# Refining a nanobody against a Rhizobium/Agrobacterium acylphosphatase

The target, an acylphosphatase from the Rhizobium/Agrobacterium group: MQAQREIMVIHGRFDPAPFLAWIVRHARKLGLHNEIAHASGDRIELRTEGPDELLSALEMACLLGPIEAWIDTIDRNLVHEHACDPCSPAFSPPPKNAP

The starting nanobody, numbered sequentially rather than by an antibody scheme: QVQLVESGGGLVQPGGSLRLSCAASGSISSITRMGWYRQAPGKQRELVAHILHDGFTNYADSVKGRFTISRDNAKNTVYLQMNSLKPEDTAVYYCNENTFYYNGGSLRLRKEDPSWGQGTQVTVSS

Structure prediction before any mutation:
Amino acid sequence: MQAQREIMVIHGRFDPAPFLAWIVRHARKLGLHNEIAHASGDRIELRTEGPDELLSALEMACLLGPIEAWIDTIDRNLVHEHACDPCSPAFSPPPKNAP
Amino acid sequence: QVQLVESGGGLVQPGGSLRLSCAASGSISSITRMGWYRQAPGKQRELVAHILHDGFTNYADSVKGRFTISRDNAKNTVYLQMNSLKPEDTAVYYCNENTFYYNGGSLRLRKEDPSWGQGTQVTVSS
Repeated sequence: MQAQREIMVIHGRFDPAPFLAWIVRHARKLGLHNEIAHASGDRIELRTEGPDELLSALEMACLLGPIEAWIDTIDRNLVHEHACDPCSPAFSPPPKNAP
Repeated sequence: QVQLVESGGGLVQPGGSLRLSCAASGSISSITRMGWYRQAPGKQRELVAHILHDGFTNYADSVKGRFTISRDNAKNTVYLQMNSLKPEDTAVYYCNENTFYYNGGSLRLRKEDPSWGQGTQVTVSS
């Protein structure tokens, strides 16, 4: 069971609030850990962690997006483990609510 | 350039069914998102359903459970099966295709997306 850490950057035209809800719902269904680093009407940045196959499935879910989302690009960048910030360990357990 | 031809519209009674087709030609990408949109007179065009190349779908709440989007990859054709039709489904239905490609690690929209065509009229008479 091999987990990868990635930064996924989504560019396009969308409403960020429903798009974030879409991302959280699909990431939870896939069992992926994710953190939102930026969200606006033309760019969403998220840090994701999980097996590459599931990260690719999340990428496809983001390509579809919620109703009226328009996607121009999705960038996926691997993150090195040793770049850990010693002062601010990020950890976000899954929400308690089921999908 | 991708060219889209919609067909299958018509006049039906409430509760009836129709099947729309959207044939795409000229597409050269395996990563596609095809969708059906509709526009009633005096209303904004709204998304009805999307389908990705791999079969993943999404539906507007107003049509969930009544409409089914599907695709035939061999024919590059997308279908919209419309069941339990209601007068509020009356509209011109349009098909759209977006294609994507990888450039390095980035998935990118091909900028030559097709323009909206004439569409196909669906009329549900009460």

All structures here, and the effect of each sequence change, are computed predictions rather than measurements.

## Step 1: Phe100Val + Gly105Ile + Arg108Lys

With these three replacements in the binder's CDR3 loop, predicted binding is much weaker. In the starting design, Phe100 rests against target Leu63, Arg108 lies against target Thr73, and Gly105 only grazes target residues 74 to 76. The variant cannot be placed reliably on the target, so there are no new contacts to compare, and no single replacement can be blamed. The starting design remains the template, meaning the best design so far, on which the next change is made.

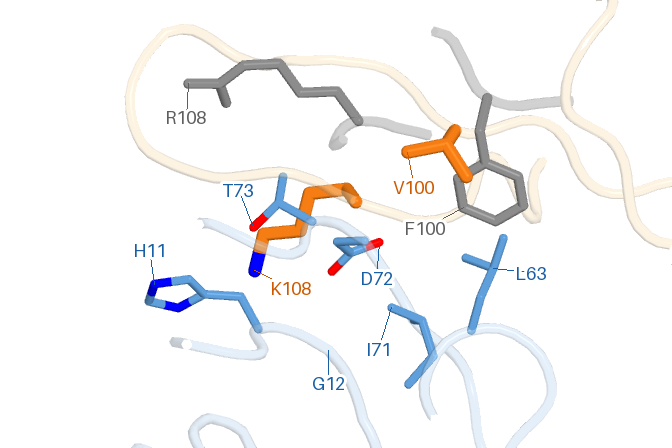
Phe100Val and Arg108Lys, laid onto the template's pose near target Leu63, Ile71, Asp72 and Thr73, with old side chains gray, new ones orange and target residues blue. Dashes in these pictures mark polar contacts in a single prediction; the discussion ignores those that don't recur across predictions.

## Step 2: Phe56Leu + Asn58Met + Asn96Met

The predicted effect of this combination is neutral. In CDR2, binder position 56 trades contact with target Ala61 for contact with Leu64. Met58 keeps the packing that Asn58 has against target Trp22 and Leu64 and extends it to Pro66 and Ile67, but gives up a hydrogen bond to the Gly65 backbone. In CDR3, position 96 loses its faint touch on target Trp70.

Elsewhere, binder Arg33 gains a hydrogen bond to the target's Ala69 backbone, and binder Pro114 meets Trp70. Gains and losses may simply cancel, and the template is unchanged.

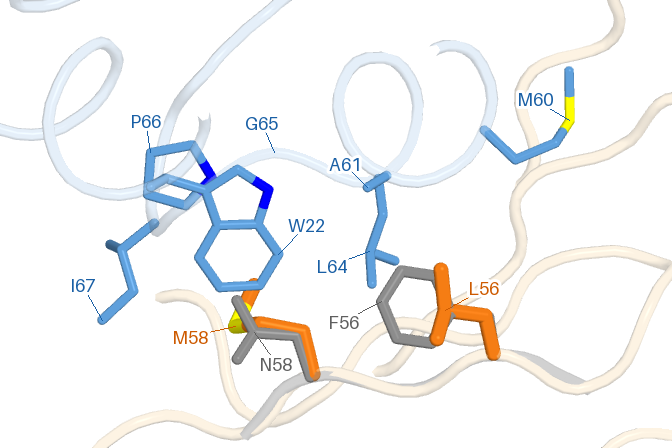
Asn58Met and Phe56Leu beside target Trp22, Ala61, Leu64, Pro66 and Ile67.

## Step 3: Leu107Ile

This variant is expected to be a weaker binder. Leu107, in CDR3, does two jobs: its backbone hydrogen-bonds to that of Ile74 in a target strand, while its side chain packs against Ile74 and the helix residues Glu59 and Leu63. Isoleucine keeps the backbone bond and the helix contacts but loses the packing on Ile74.

Binder Tyr102 also loses its hydrogen bond to Glu59, and new contacts from binder Arg33 to target Ala69 and binder Phe100 to target Ile71 do not make up for it. Isoleucine matches leucine in size but branches closer to the backbone, so shape is the likely problem. Leu107 stays.

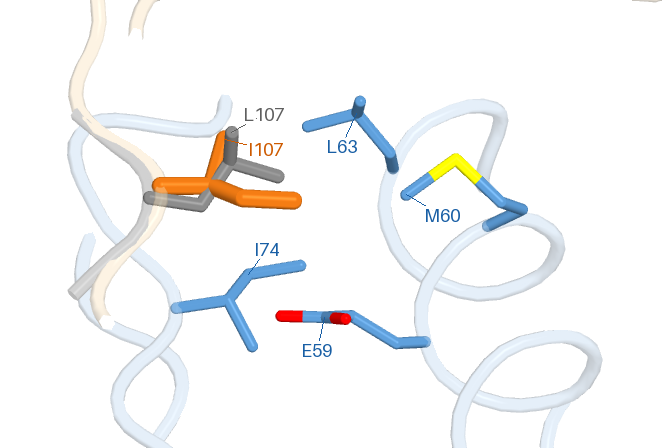
Leu107Ile among target Glu59, Met60, Leu63 and Ile74.

## Step 4: Arg33Trp + Thr57Ile + Asn58Phe

Together, these replacements are expected to reduce affinity sharply. In the template, Arg33 of CDR1 and Asn58 of CDR2 hydrogen-bond to the target backbone at Leu63 and Gly65 respectively, while Thr57 just brushes Leu64. The variant yields no dependable model of the complex. Putting bulky aromatic rings in place of those polar groups could disrupt the bonds and crowd the site, but the individual effects cannot be separated. The template keeps its residues.

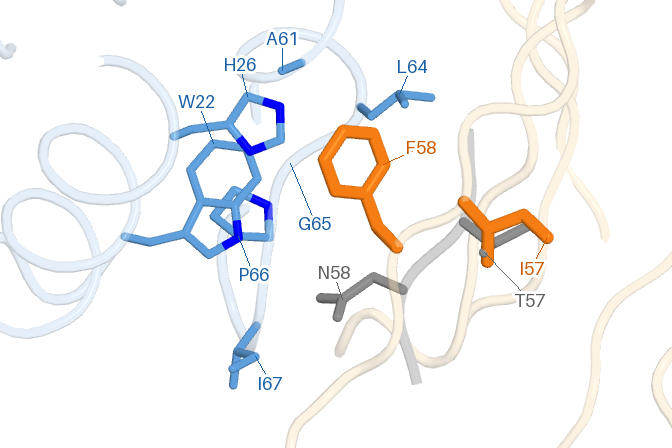
Asn58Phe and Thr57Ile near target Trp22, Leu64, Gly65 and Ile67.

## Step 5: Leu107Val

Valine at binder position 107 makes predicted binding far weaker. No trustworthy bound arrangement emerges, so the fate of leucine's contacts with target Glu59, Leu63 and Ile74 cannot be followed. Valine branches early, like isoleucine, and is a carbon smaller. The larger penalty suggests that the space between the target's helix and strand needs leucine's reach, and leucine is retained.

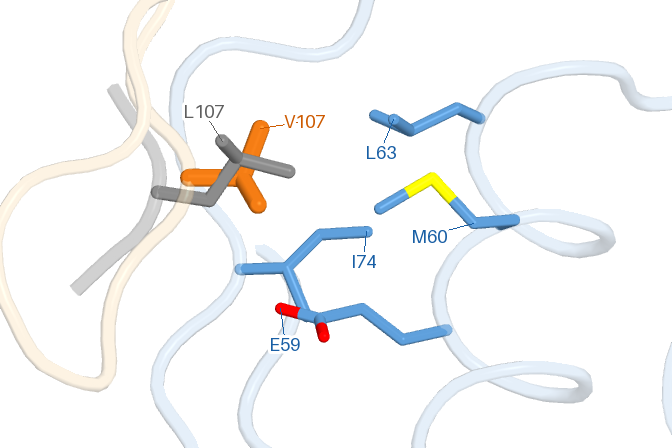
Leu107Val with target Glu59, Met60, Leu63 and Ile74.

## Step 6: Arg33Lys

The predicted effect is strongly positive. Binder Arg33 hydrogen-bonds to the backbone of target Leu63, whereas Lys33 bonds to the backbones of Leu63, Leu64 and Ala69 and also packs against Leu64. Nearby, binder His50 gains a hydrogen bond to the Gly65 backbone and contact with Ile67, while binder Asn58 lets go of Gly65 and Leu64.

Leu63 and Leu64 sit at the end of a target helix, where backbone carbonyls lack their usual helical partners and welcome a positive donor. Lysine's compact amino group probably fits among them better than arginine's broad, flat tip. This variant becomes the template.

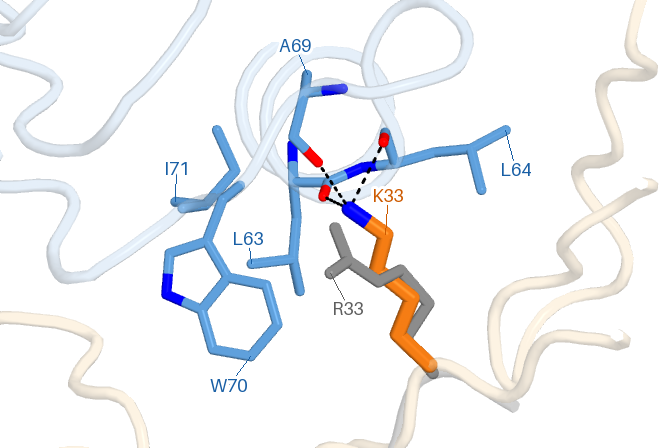
Arg33Lys next to target Leu63, Leu64 and Ala69.

## Step 7: Phe100Tyr

Predicted binding is essentially unchanged. Binder Tyr100 keeps phenylalanine's contact with target Leu63, and adds packing against Ile71 and a hydrogen bond to its backbone. The backbone of binder Leu47, in the framework, also gains a hydrogen bond to target Glu68. These additions bring no clear benefit, perhaps because a polar group must shed water to form such a bond. Either ring appears acceptable, and the template keeps Phe100.

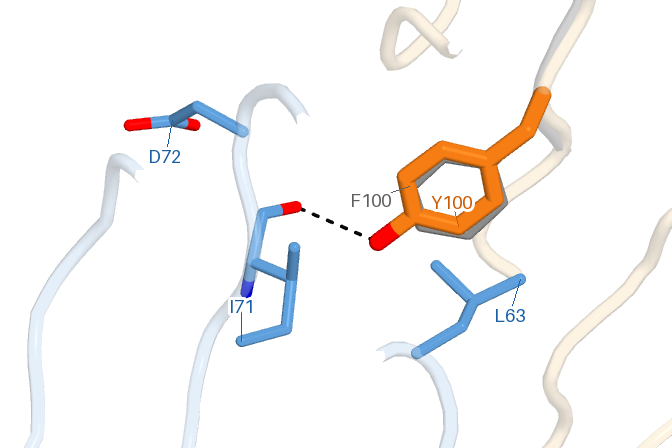
Phe100Tyr beside target Leu63, Ile71 and Asp72.

## Step 8: Ile31Leu + Asn58Asp + Ser106Thr

This set is expected to leave affinity about where it is. Binder position 31, in CDR1, loses a marginal contact with target Leu63. Asp58 stays against target Trp22 and adds a hydrogen bond to the Ile67 backbone. Thr106, in CDR3, preserves serine's hydrogen bond to target Asp75 and adds packing on Thr73 and Asp75.

Against these gains, binder Lys33 loses its bond to Ala69, and binder Tyr102 no longer packs on Glu59. The interface seems rearranged rather than improved, and none of the replacements is adopted at this step.

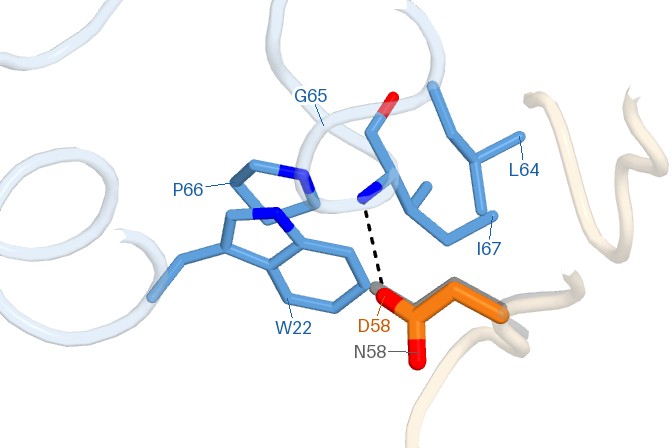
Asn58Asp near target Trp22, Gly65, Pro66 and Ile67.

## Step 9: Leu109Pro

Proline here has a negative predicted effect. Binder Leu109, in CDR3, packs on target Trp70 and Asp72 and forms a backbone hydrogen bond with Asp72. Pro109 retains only the packing on Asp72, and binder Lys33 loses its bond to Ala69 as well. Proline has no backbone NH to donate, and its ring constrains the chain, so it probably interrupts the pairing of CDR3 with the target strand while also leaving Trp70 less covered. Leu109 remains.

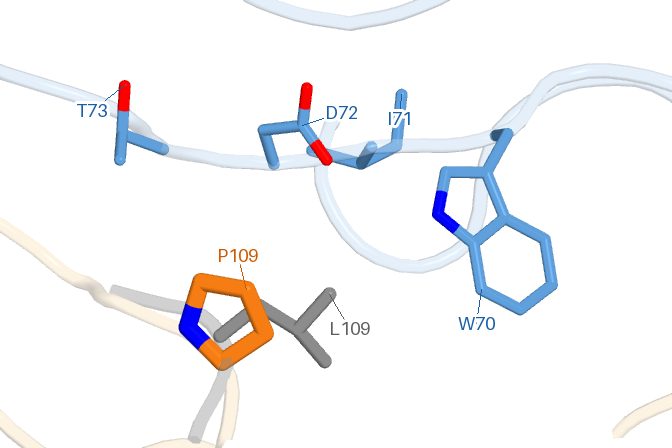
Leu109Pro alongside target Trp70, Ile71, Asp72 and Thr73.

## Step 10: Leu52Ser

The serine variant is expected to be a weaker binder. Leu52, in CDR2, covers a hydrophobic patch on the target helix formed by Met60, Leu63 and Leu64. Ser52 is short and polar, and makes only a glancing contact with Leu64. The loss of nonpolar packing is the likely cost, so the template keeps leucine.

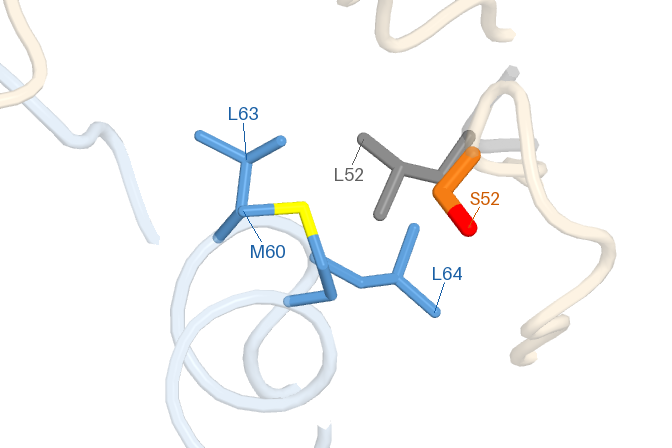
Leu52Ser facing target Met60, Leu63 and Leu64.

## Step 11: Phe100Leu + Ser106Asn + Leu107Phe

Predicted binding drops steeply with these CDR3 replacements. In the template, Phe100 touches target Leu63, Ser106 hydrogen-bonds to Asp75, and Leu107 packs on Glu59 and Leu63 while pairing with the Ile74 backbone. The variant's position on the target is too uncertain to read contacts from. Position 107 is a suspect, given steps 3 and 5, but this step alone cannot establish that. The template stands.

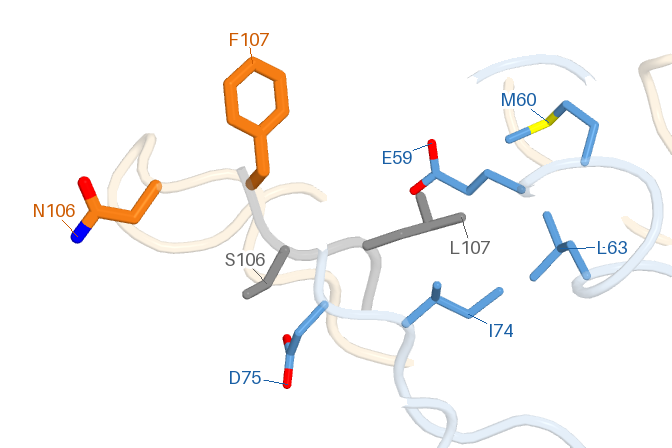
Leu107Phe and Ser106Asn, laid onto the template's pose near target Glu59, Leu63, Ile74 and Asp75.

## Step 12: Leu52Asn

Asparagine at binder position 52 is expected to reduce affinity. It forms a hydrogen bond to the backbone of target Met60, but loses leucine's packing against Met60, Leu63 and Leu64. Asparagine is close to leucine in size and shape, so this result, together with that for serine, suggests that the patch needs a nonpolar partner. Leu52 is kept.

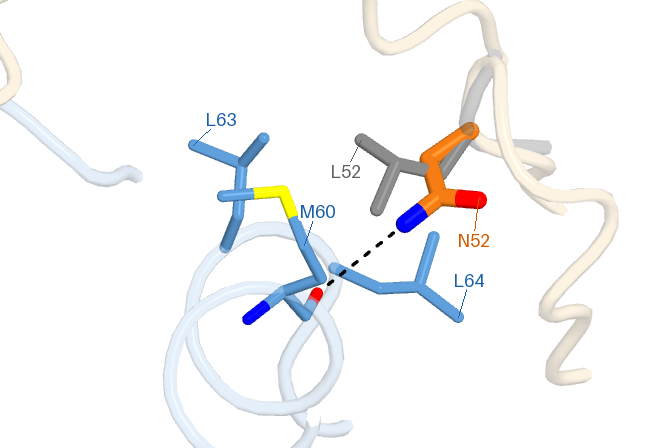
Leu52Asn opposite target Met60, Leu63 and Leu64.

## Step 13: Leu107Phe

On its own, this replacement has a strongly negative predicted effect. No credible complex is modelled to show what becomes of binder Leu107's contacts with target Glu59, Leu63 and Ile74. Phe107 is therefore enough to account for step 11, although the other replacements there may also matter. With a smaller side chain, an isomer and a larger ring all scoring below leucine, the site appears to select for shape as well as hydrophobicity. The template is unchanged.

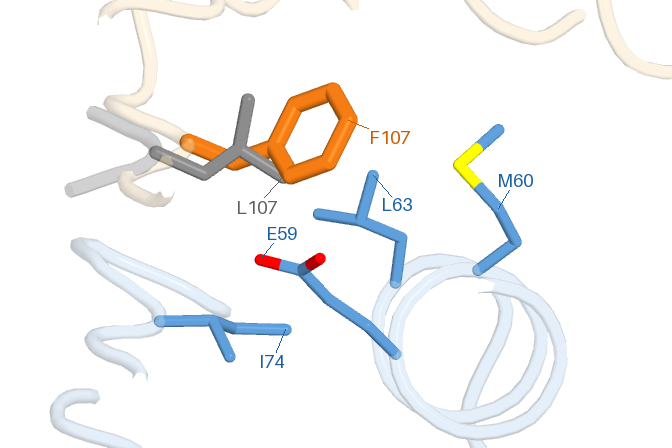
Leu107Phe amid target Glu59, Met60, Leu63 and Ile74.

## Step 14: Gly105Asn

Predicted binding is stronger with asparagine. Binder Gly105 has no side chain and only skims target Ile74 and Arg76. Asn105 pairs backbone to backbone with Arg76, makes a further hydrogen bond to that backbone, packs against Arg76 and hydrogen-bonds to target Asn77.

The replacement appears to extend the pairing that CDR3 already makes at target Asp72 and Ile74. Asparagine suits this polar stretch of strand because its amide can both donate and accept hydrogen bonds. The variant becomes the template.

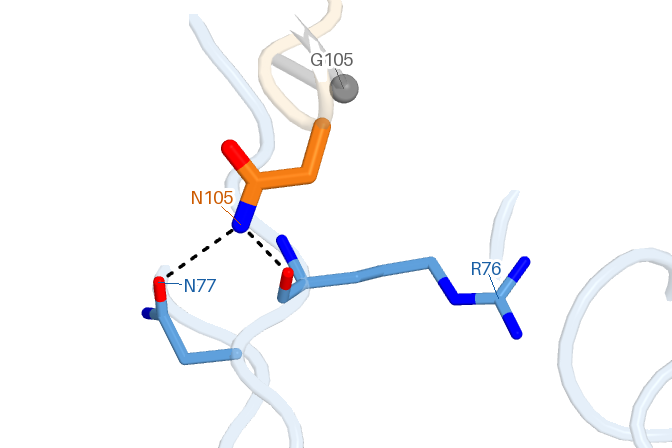
Gly105Asn with target Arg76 and Asn77.

## Step 15: Phe56Leu + Asn58Asp + Lys111Arg

This combination is expected to enhance affinity. Binder Leu56 keeps phenylalanine's contacts with target Ala61 and Leu64 and adds His26. Asp58 stays against target Trp22 and gains a hydrogen bond to the Ile67 backbone, as in step 8. In CDR3, Lys111 scarcely reaches target Asp72, whereas Arg111 forms a salt bridge with it.

The salt bridge is a tempting explanation, since Leu56 and Asp58 each appeared earlier in neutral combinations. Those had different companions and templates, however, and Arg111 is never tested alone, so the credit belongs to the group. All three replacements enter the template.

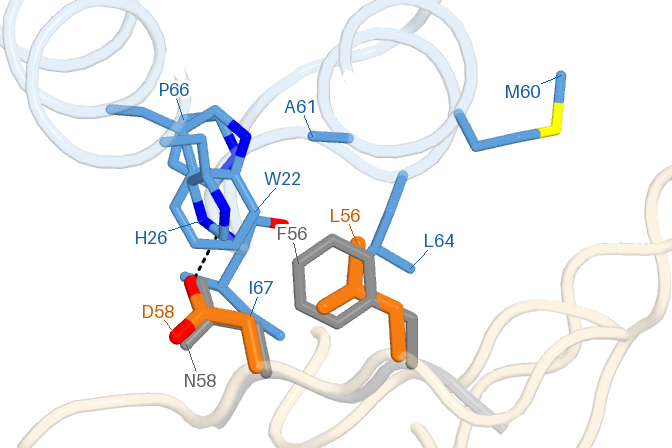
Phe56Leu and Asn58Asp near target Trp22, His26, Ala61, Leu64 and Ile67.

## Step 16: Thr57Val

The predicted effect is negligible. Binder Thr57 and its replacement both lie at the margin of the interface, barely in reach of target Trp22 and Leu64. Exchanging a hydroxyl for a methyl group probably matters little with so little contact, and Thr57 stays.

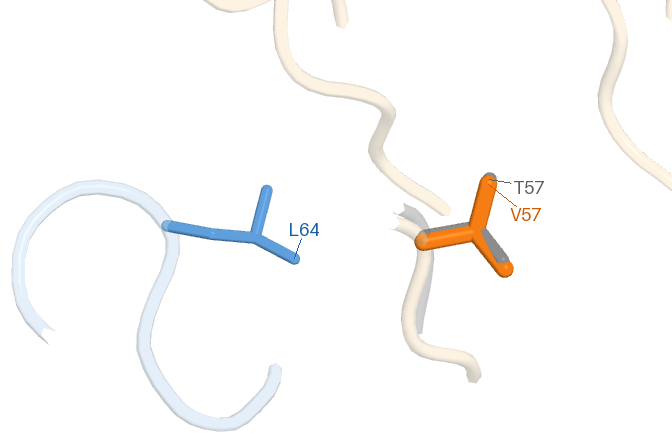
Thr57Val near target Leu64.

## Step 17: Leu109Ile

This variant is expected to bind about as well as the template. Binder Ile109 reproduces leucine's packing on target Trp70 and Asp72 and its backbone hydrogen bond with Asp72. The same swap is costly at position 107, so position 109 seems less demanding about shape, provided that the backbone pairing and nonpolar contact survive. Leu109 is retained.

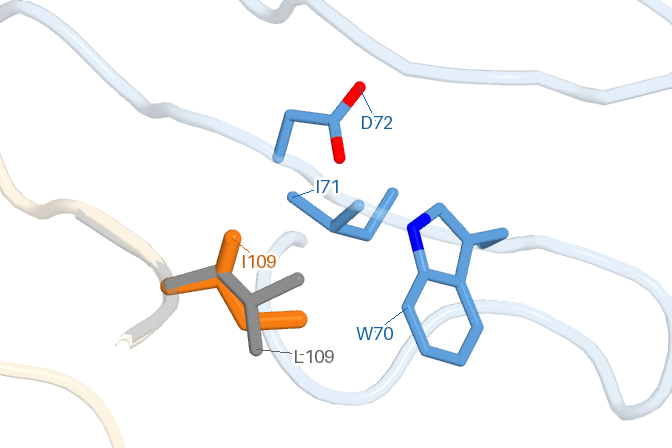
Leu109Ile beside target Trp70, Ile71 and Asp72.

## The resulting design

The best design overall is the template from step 15, carrying Arg33Lys + Phe56Leu + Asn58Asp + Gly105Asn + Lys111Arg. Its interface is modelled with confidence, and its predicted binding is much stronger than that of the starting nanobody.

Its sequence is: QVQLVESGGGLVQPGGSLRLSCAASGSISSITKMGWYRQAPGKQRELVAHILHDGLTDYADSVKGRFTISRDNAKNTVYLQMNSLKPEDTAVYYCNENTFYYNGNSLRLRREDPSWGQGTQVTVSS

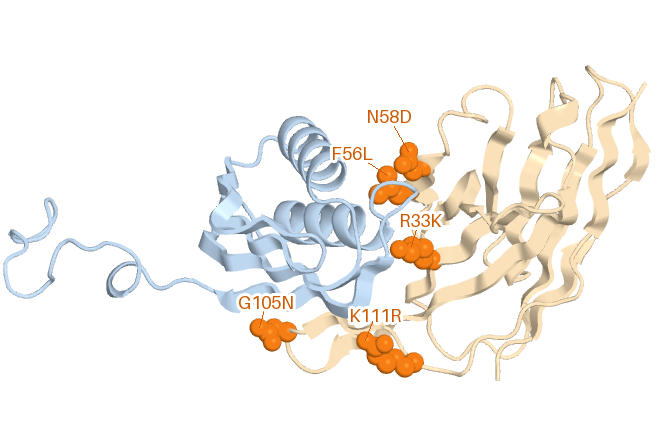
The whole final complex, with the target pale blue, the binder pale orange and the side chains that differ from the start as orange spheres.

## What this target wants from a binder

On the target helix carrying Met60, Leu63 and Leu64, the predictions favor nonpolar cover from binder Leu52, with an aromatic ring at 100 resting on Leu63. Where that helix ends, they favor lysine over arginine at binder position 33 to engage the backbone, the largest gain seen. Binder His50 and Leu47 add contact with the target loop around Ile67.

Along the target strand from Trp70 to Asn77, they favor a CDR3 that pairs backbone to backbone through positions 105, 107 and 109. This calls for asparagine rather than glycine at 105, specifically leucine at 107, and leucine or isoleucine at 109. Leu56, Asp58 and Arg111 are favored as a group, reaching target His26, the Ile67 backbone and Asp72 respectively.

The predictions argue against small or medium polar residues at 52, proline at 109, and isoleucine, valine or phenylalanine at 107. Bulky rings at 33 and 58 are suspect, though tested only in combination. Extra contacts alone do not guarantee stronger predicted binding, and those that come at the expense of nonpolar packing on the helix are best avoided.